Interviewer: The target is a secretion system C-terminal sorting domain-containing protein from Flavobacteriaceae, possibly a single domain of it, and the binder is a 91-residue minibinder.

Target sequence: MIFSGTLGTNTQSESQFAVYPNPASKGYVNITSKVAGAKNVSIFDVLGKQVVKTTLIGDRLDISKLNSGVYIVKIEQGKTSTTKKLVVK

Starting design: DEAEDIAAFRRLILRAGDPRLKELLIKVNEFFLLHGGSRRWRRALVRAPESELPRIMRAAFEEYEEEYDEMDDDQREAFDEALRAYRRYVQ

Predicted starting complex, target first:
Amino acid sequence: MIFSGTLGTNTQSESQFAVYPNPASKGYVNITSKVAGAKNVSIFDVLGKQVVKTTLIGDRLDISKLNSGVYIVKIEQGKTSTTKKLVVK
Amino acid sequence: DEAEDIAAFRRLILRAGDPRLKELLIKVNEFFLLHGGSRRWRRALVRAPESELPRIMRAAFEEYEEEYDEMDDDQREAFDEALRAYRRYVQ
């Protein structure tokens, strides 16, 4: 039974993706998925500037060029999409 | 596409001169990024004159409020922050 109020856009099911470490302090994050395959990753700053857009094949994403601050990470794979808050130190 | 809508909304934030309006737009943007499904509202806000922004935002808050109990904790926090900033702006 589906109880999401945003049908087909942002589900409340168990997260398919994980982002760690968070906070990130070493210039990278790992983005993992329960499903094998490439992930489309976008990272935005709080003003909406897209600072990363990539297709991630493995798990490690280089974020060494990002300034410290709060970011929003959007992860897409197949029909699944998740948004995560990321703190960069 | 969604990236273009996000970029247009960023330009709206940057051109806002009133600090309270700028804070409000920033909080609304954070909610839109976390919740998704916000393209229609981003476009409406970007296209409207500044005098219409409070009316459009109120309509958006009323729509999302129907989904509040289904939001996750980060989404609810961002919604509450946006609503507080809205109340400060409209006095």
């Amino acid at each position: 039974m589906i109880f999401s109020g945003t049908l087909g856009t942002n589900t409340q099911s168990e997260s398919q993706f994980a982002v760690y470490p968070n906070p990130a302090s070493k210039g990278y994050v790992n983005i993992t998925s329960k499903v094998a395959g490439a992930k489309n990753v976008s990272i935005f700053d709080v003003l909406g500037k897209q600072v990363v857009k990539t297709t991630l094949i493995g798990d490690r994403l280089d974020i060494s060029k990002l300034n410290s601050g709060v970011y929003i990470v959007k992860i897409e794979q197949g029909k699944t999409s998740t948004t995560k808050k990321l703190v960069v130190k | 596409d969604e990236a273009e809508d996000i970029a247009a909304f960023r330009r709206l934030i940057l051109r806002a001169g009133d600090p309270r309006l700028k804070e409000l737009l920033i909080k609304v943007n954070e909610f839109f990024l976390l919740h998704g499904g916000s393209r229609r509202w981003r476009r409406a806000l970007v296209r409207a004159p500044e005098s219409e922004l409070p009316r459009i935002m109120r309509a958006a808050f009323e729509e999302y409020e129907e989904e509040y109990d289904e939001m996750d904790d980060d989404q609810r926090e961002a919604f509450d922050e946006a609503l507080r900033a809205y109340r400060r702006y409209v006095q």

How does this design sit?

Designer: Every structure and outcome here is calculated, and none is measured in an experiment. The binder lays its first two helices against the target's D45–K49 loop and the neighboring strands. From helix 1, I6 rests against target F44 and G48, R10 lies along L47, G48 and K49, and I13 meets L47. From helix 2, I26 also meets target L47, N29 hydrogen-bonds to the V46 backbone, L33 covers F44 and I72, and L34 touches I72. Binder E2 and E30 form salt bridges with target K74 and K85, respectively.

Interviewer: Take H35V, in binder helix 2, where the histidine has no lasting contact with the target. What happens?

Designer: Predicted binding is essentially unchanged, so the starting design remains the baseline, the best design so far. The valine makes no lasting contact either. The binder settles differently, adding a hydrogen bond from N29 to the target's L47 backbone and contacts from E30 to target V46 and D74 to target K85, without a net benefit.

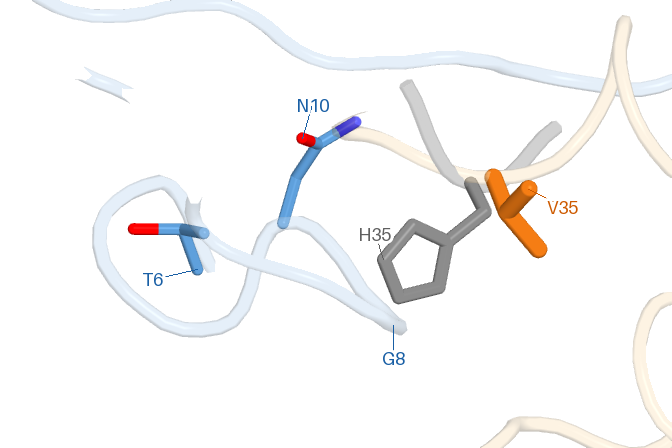
H35V near target T6, G8 and N10, with the old side chain gray, the new one orange and target residues blue. The close-ups each come from a single predicted structure, whose polar contacts are dashed; the text counts only contacts that most of the models share.

Interviewer: What about H35V together with Y64F, in helix 4? Neither original residue engages the target.

Designer: The pair is predicted to be tolerated, with no real gain, and the baseline stays. Neither new side chain engages the target. The binder again moves, and its E30 and D74 pick up the same contacts with target V46 and K85.

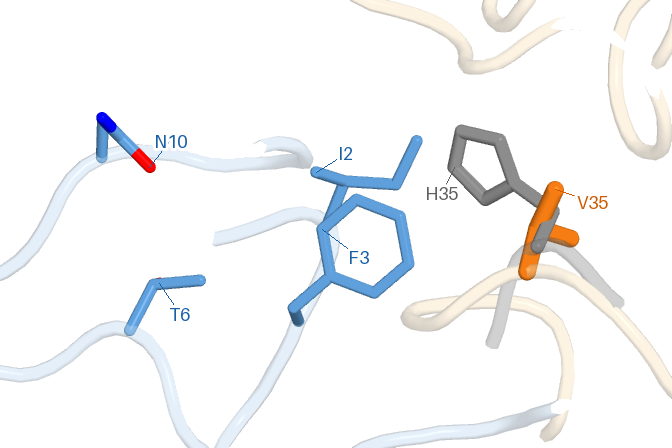
H35V with target I2, F3, T6 and N10.

Interviewer: Another variant combines I6M, E63A and Y64F. Binder I6 rests against target F44 and G48, while the helix 4 residues are off the interface.

Designer: This ranks higher and becomes the baseline, with all three replacements. M6 keeps the isoleucine's partners, and A63 and F64 stay off the target. Binder N29 gains a hydrogen bond to the target's L47 backbone, E30 meets V46, and L33 reaches G48, while E2 loses its salt bridge to target K74. Flexible methionine may let the helices settle more closely around the loop, but its share of the gain cannot be separated.

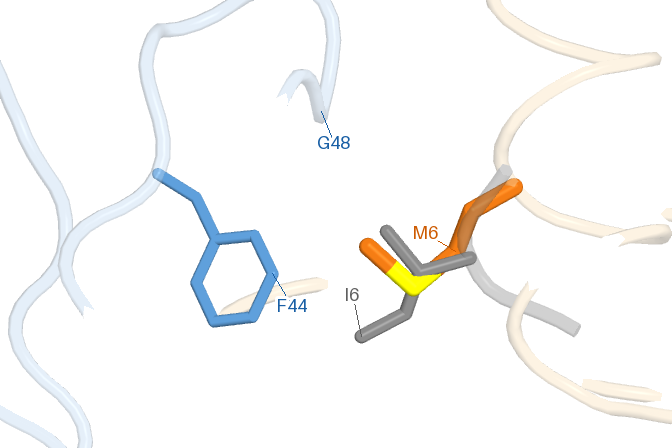
I6M with target F44 and G48.

Interviewer: How about R10F and E30S? In this baseline, binder R10 lies along target L47 and K49, and E30 against V46.

Designer: Predicted binding is sharply reduced, and the binder has no reliable placement. Arginine and glutamate both offer a flexible carbon stretch that can lie against a neighbor. A rigid ring may fit poorly at position 10, or serine may be too short to cover target V46.

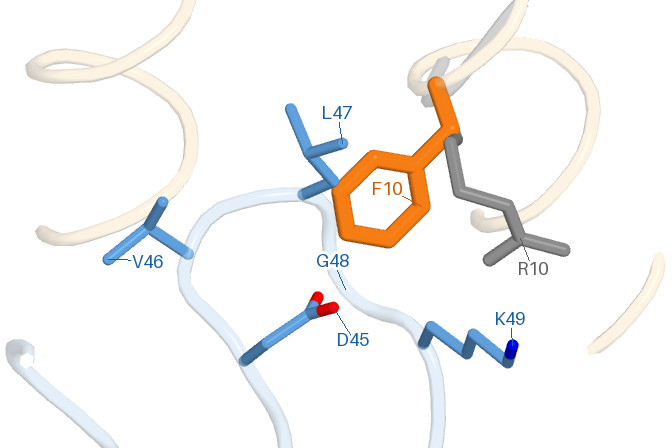
R10F with the target's D45–K49 loop, the variant superimposed on the baseline's pose.

Interviewer: Consider M6G with D74N. Binder M6 touches target F44 and G48, and binder D74, in helix 5, hydrogen-bonds to the target's K85 backbone.

Designer: The calculation strongly disfavors this variant and cannot settle on a complex. Glycine removes the side chain covering target F44 and tends to loosen helices, making it a plausible culprit. Asparagine also removes a negative charge beside a target lysine, so both could contribute.

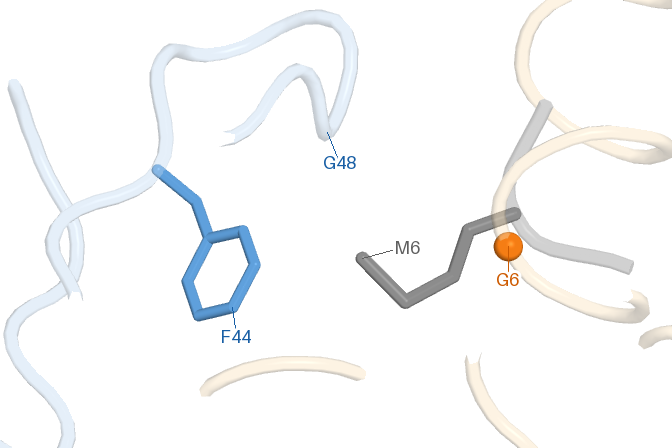
M6G with target F44 and G48.

Interviewer: What does M71F do alone? That methionine sits in a binder loop, with no sustained target contact.

Designer: It is predicted to be advantageous, and F71 joins the baseline. The phenylalanine has no sustained target contact either, but binder D74 now nestles against target K85 as well as bonding to its backbone. The ring may steady the loop leading into helix 5, though that is an inference.

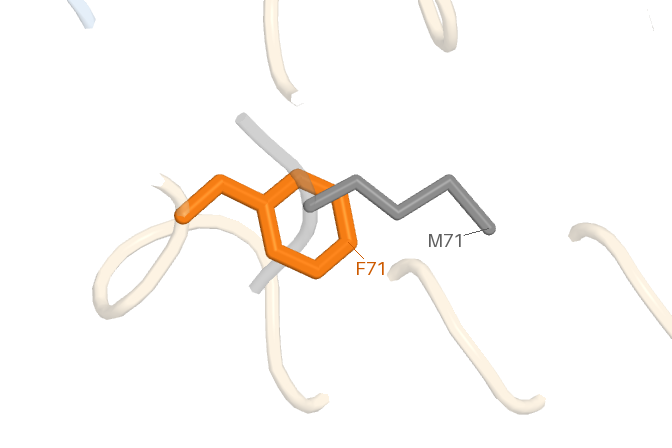
M71F, with no target residue near enough to be drawn.

Interviewer: Now N29Y, D73Y and R87L. Binder N29 hydrogen-bonds to the backbone of target V46 and L47, and the other two, in helix 5, do not engage the target.

Designer: This is expected to be a much weaker binder, and its position is unresolved. Asparagine's small amide suits hydrogen bonding to an exposed loop backbone, which bulky tyrosine is unlikely to reproduce. The helix 5 replacements may add to the cost.

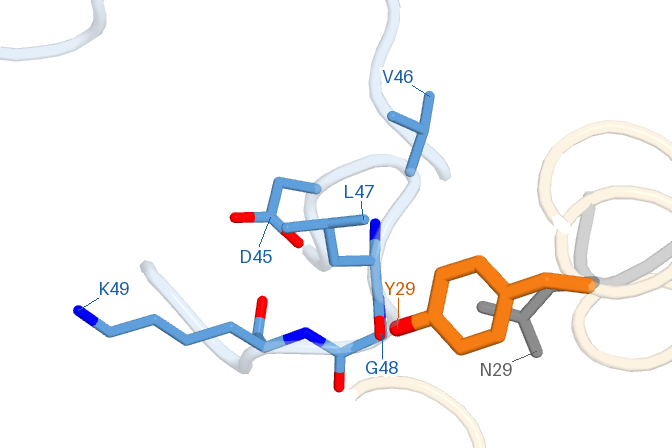
N29Y with the target's D45–K49 loop, the variant overlaid on the baseline's pose.

Interviewer: And L34R, E65D and E77D? Binder L34 now touches target I72, T83, K84 and K85, with a backbone hydrogen bond to T83. Binder E77 forms a salt bridge with target K85, and E65 is off the interface.

Designer: The variant ranks far lower, with no dependable docking. Arginine would bring positive charge to a hydrophobic contact beside the target's lysines, and the shorter aspartate at 77 might fall short of target K85. Either is plausible, and neither is isolated.

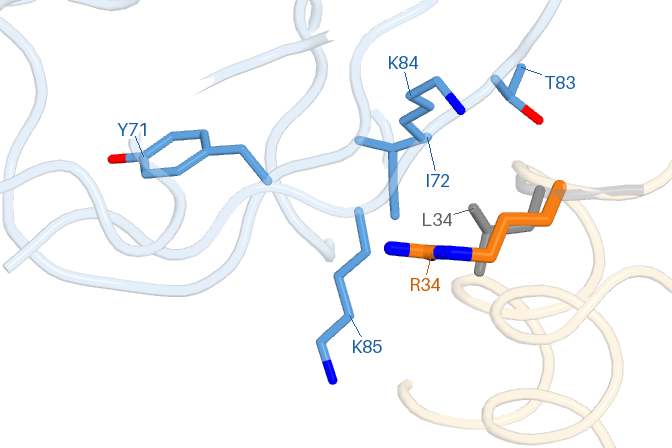
L34R with target Y71, I72, T83, K84 and K85, the variant superimposed on the baseline's pose.

Interviewer: What of E30D with D74R? Binder E30 lies against target V46, and binder D74 touches target K85 and bonds to its backbone.

Designer: They are predicted to be very damaging, leaving the complex uncertain. Arginine at 74 reverses the charge next to target K85 and cannot accept a hydrogen bond as aspartate does. Aspartate at 30 also offers less carbon surface to target V46.

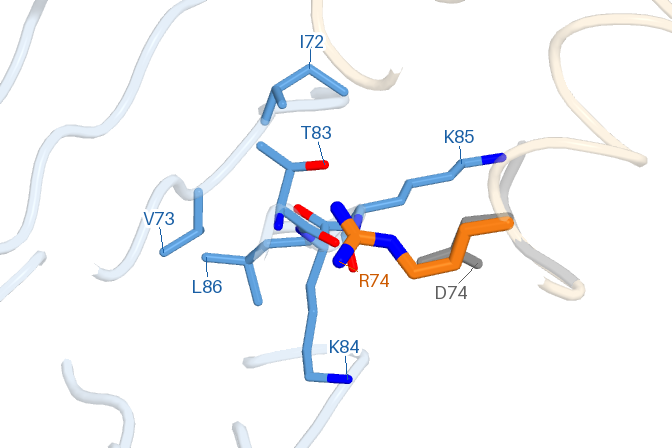
D74R with target I72, V73 and T83 through L86, the variant overlaid on the baseline's pose.

Interviewer: Suppose H35V is made on the present baseline, where the histidine still has no lasting target contact.

Designer: Here predicted binding is greatly reduced. The binder shifts, yet the valine makes no lasting contact, so the contacts do not explain the drop. A replacement that is neutral in the starting design need not stay neutral after other changes.

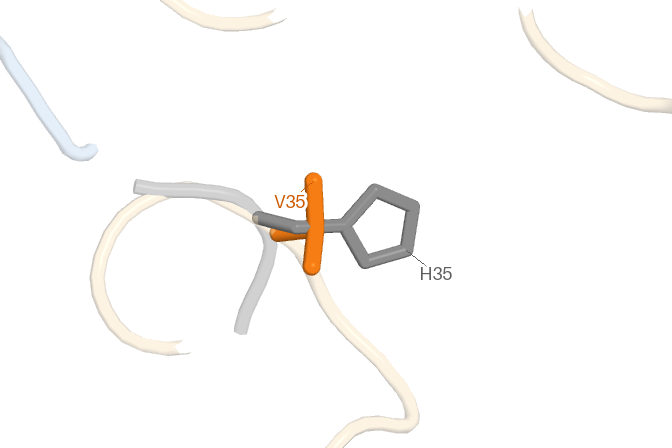
H35V, with the earlier binder superimposed on the variant's pose and no target residue close enough to show.

Interviewer: Take L33I with F79L. Binder L33 covers target F44, G48 and I72, while F79, in helix 5, is off the interface.

Designer: This ranks much lower, and no convincing arrangement emerges. Isoleucine is as hydrophobic as leucine but branches next to the backbone, so it may fit this patch poorly. Shrinking F79 could instead disturb the binder's own packing.

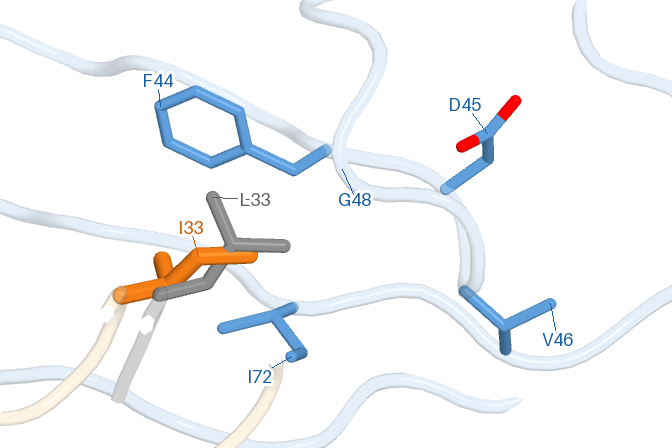
L33I with target F44, D45, V46, G48 and I72.

Interviewer: How do E30N and R87L fare? Binder E30 touches target V46, and R87 has no regular partner on the target.

Designer: They are heavily disfavored by the calculation, which cannot place the binder reliably. Like serine and aspartate, asparagine is short and polar, probably a poor cover for target V46. However, each of those comes with another replacement, and R87L also appears in an earlier low-ranking variant.

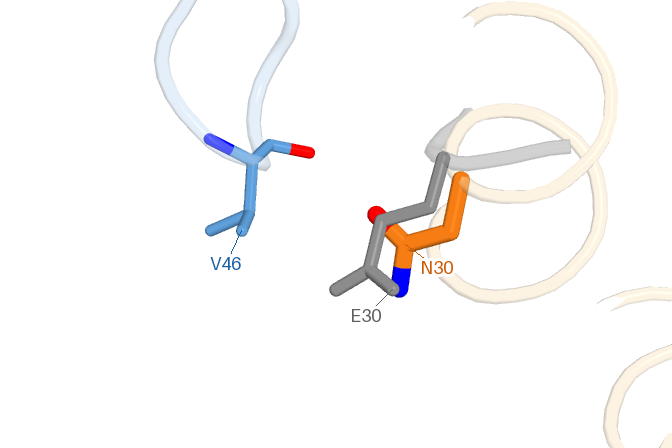
E30N with target V46.

Interviewer: Then I13V and D72E. Binder I13 meets target L47, and binder D72, in a loop, only grazes target T83.

Designer: A far weaker binder is expected, with no trustworthy pose. Valine is one carbon smaller and may leave a gap beside target L47, while the longer glutamate could disturb the binder's loop. Even conservative replacements can be costly in the predictions.

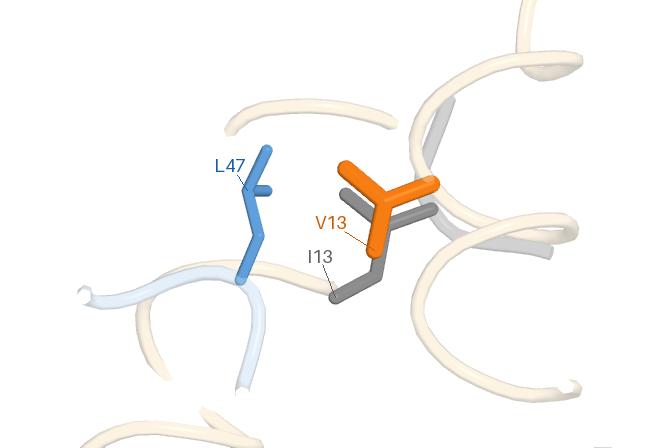
I13V with target L47.

Interviewer: What about E65L in helix 4 and R76G in helix 5? Neither original residue holds on to the target.

Designer: Predicted binding is severely reduced, and the docking becomes uncertain. No direct contact accounts for this. Glycine might weaken helix 5, which presents binder D74 and E77 to the target.

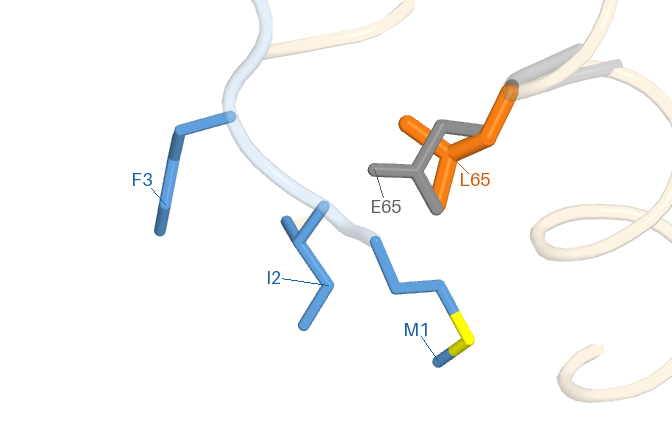
E65L with target M1, I2 and F3, the variant superimposed on the baseline's pose.

Interviewer: Consider N29T with E65D. Binder N29 bonds to the target backbone at V46 and L47, and E65 is off the interface.

Designer: The pair ranks far below the baseline and yields no well-defined complex. Threonine can hydrogen-bond, but it is shorter and, like tyrosine, lacks the amide. That suggests a need for asparagine's geometry, although E65D, also present in another disfavored variant, may contribute.

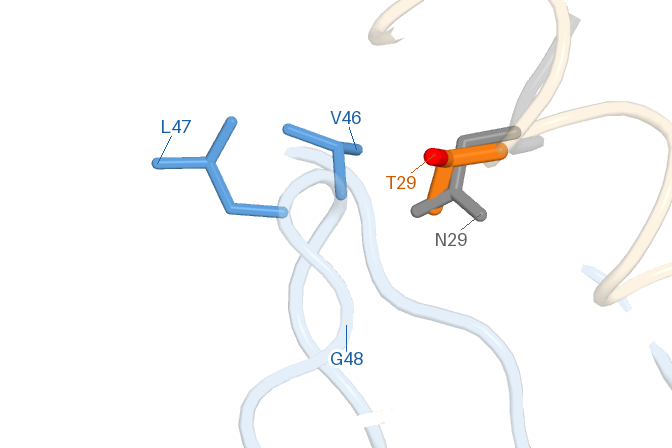
N29T with target V46, L47 and G48.

Interviewer: And L33D with E65M? Binder L33 covers target F44, G48 and I72, whereas E65 has no consistent contact.

Designer: This is predicted to be highly damaging, with the binder's position left in doubt. Burying aspartate's charge against hydrophobic side chains is a likely penalty. Still, every variant altering binder E65 ranks far lower, so that position is not cleared.

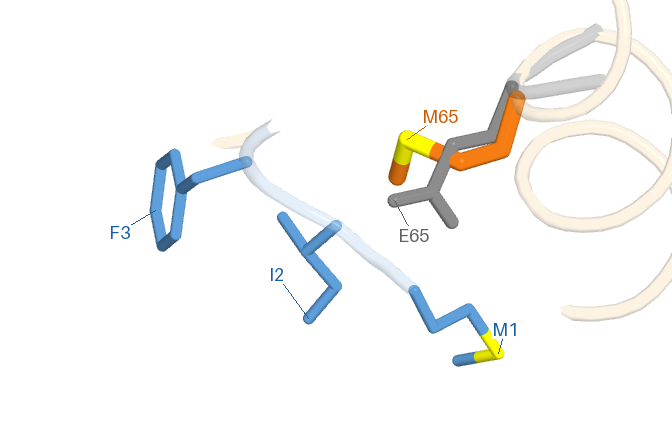
E65M with target M1, I2 and F3, the variant overlaid on the baseline's pose.

Interviewer: What happens with L33M and S38V? Binder L33 has those same partners, and S38, in a loop, does not engage the target.

Designer: Predicted binding is improved, and both enter the baseline. The binder shifts, and M33 reaches target V46 while keeping F44, G48 and I72. V38 stays off the target. An unbranched hydrophobic chain may follow this surface better than branched isoleucine or charged aspartate, though S38V could share the credit.

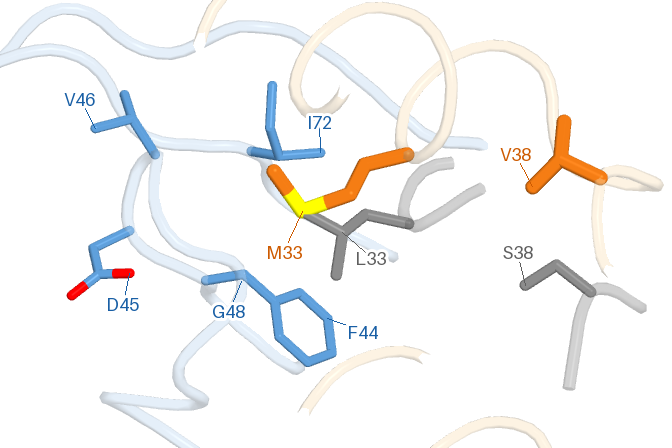
L33M and S38V with target F44, D45, V46, G48 and I72.

Interviewer: How about E30I with E67G? Binder E30 lies against target V46, and E67, in helix 4, is off the interface.

Designer: This is expected to be a stronger binder, and both replacements are kept. The binder adjusts its seat, I30 retains the contact with target V46, and R10 loses touch with target K49. G67 does not engage the target. Isoleucine probably offers the nonpolar surface that serine, aspartate and asparagine lack, but its effect is not isolated.

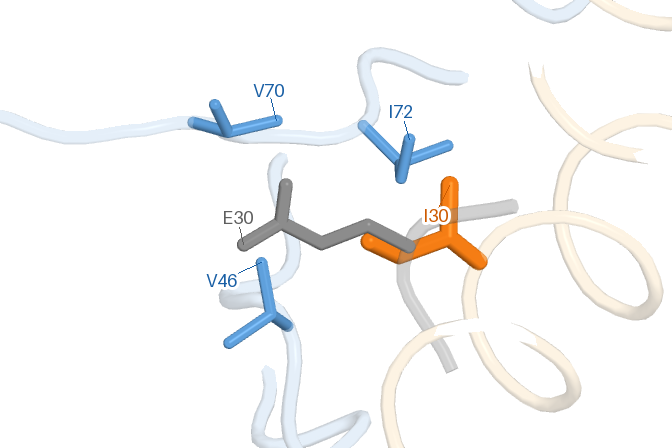
E30I with target V46, V70 and I72.

Interviewer: Which design comes out best overall?

Designer: That latest baseline, carrying I6M, E30I, L33M, S38V, E63A, Y64F, E67G and M71F. It ranks far higher than the start, and its interface is confidently predicted.

Final design: DEAEDMAAFRRLILRAGDPRLKELLIKVNIFFMLHGGVRRWRRALVRAPESELPRIMRAAFEAFEEGYDEFDDDQREAFDEALRAYRRYVQ

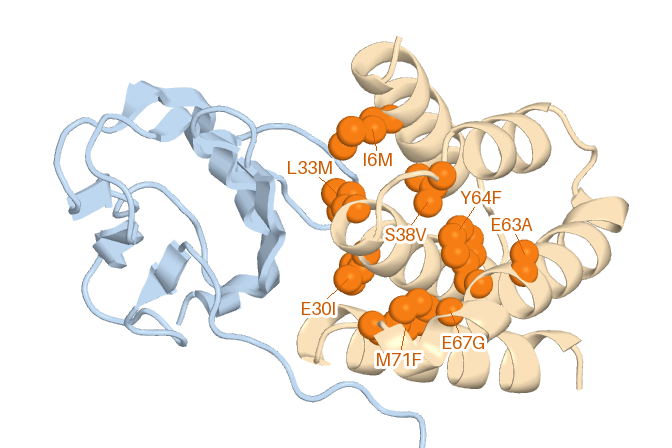
The whole final complex, with the target pale blue, the binder pale orange and side chains that differ from the start as orange spheres.

Interviewer: So what does this target want from a binder?

Designer: The predictions favor hydrophobic cover over target F44, V46, L47, G48 and I72. That means flexible methionines at binder positions 6 and 33, isoleucines at 13, 26 and 30, and R10's long side chain against target L47. Binder N29 supplies a small amide for the backbone of target V46 and L47. Binder L34 spans target I72, T83 and K84, while acidic D74 and E77 meet target K85. Away from the interface, phenylalanine is favored at binder position 71.

The predictions disfavor variants with glycine at binder position 6, an aromatic ring at 10, a smaller residue at 13, a replaced N29, short polar residues at 30, aspartate or isoleucine at 33, or arginine at 34 or 74 near the target's lysines. These all come from combined replacements, so they are leads rather than proven rules for single positions.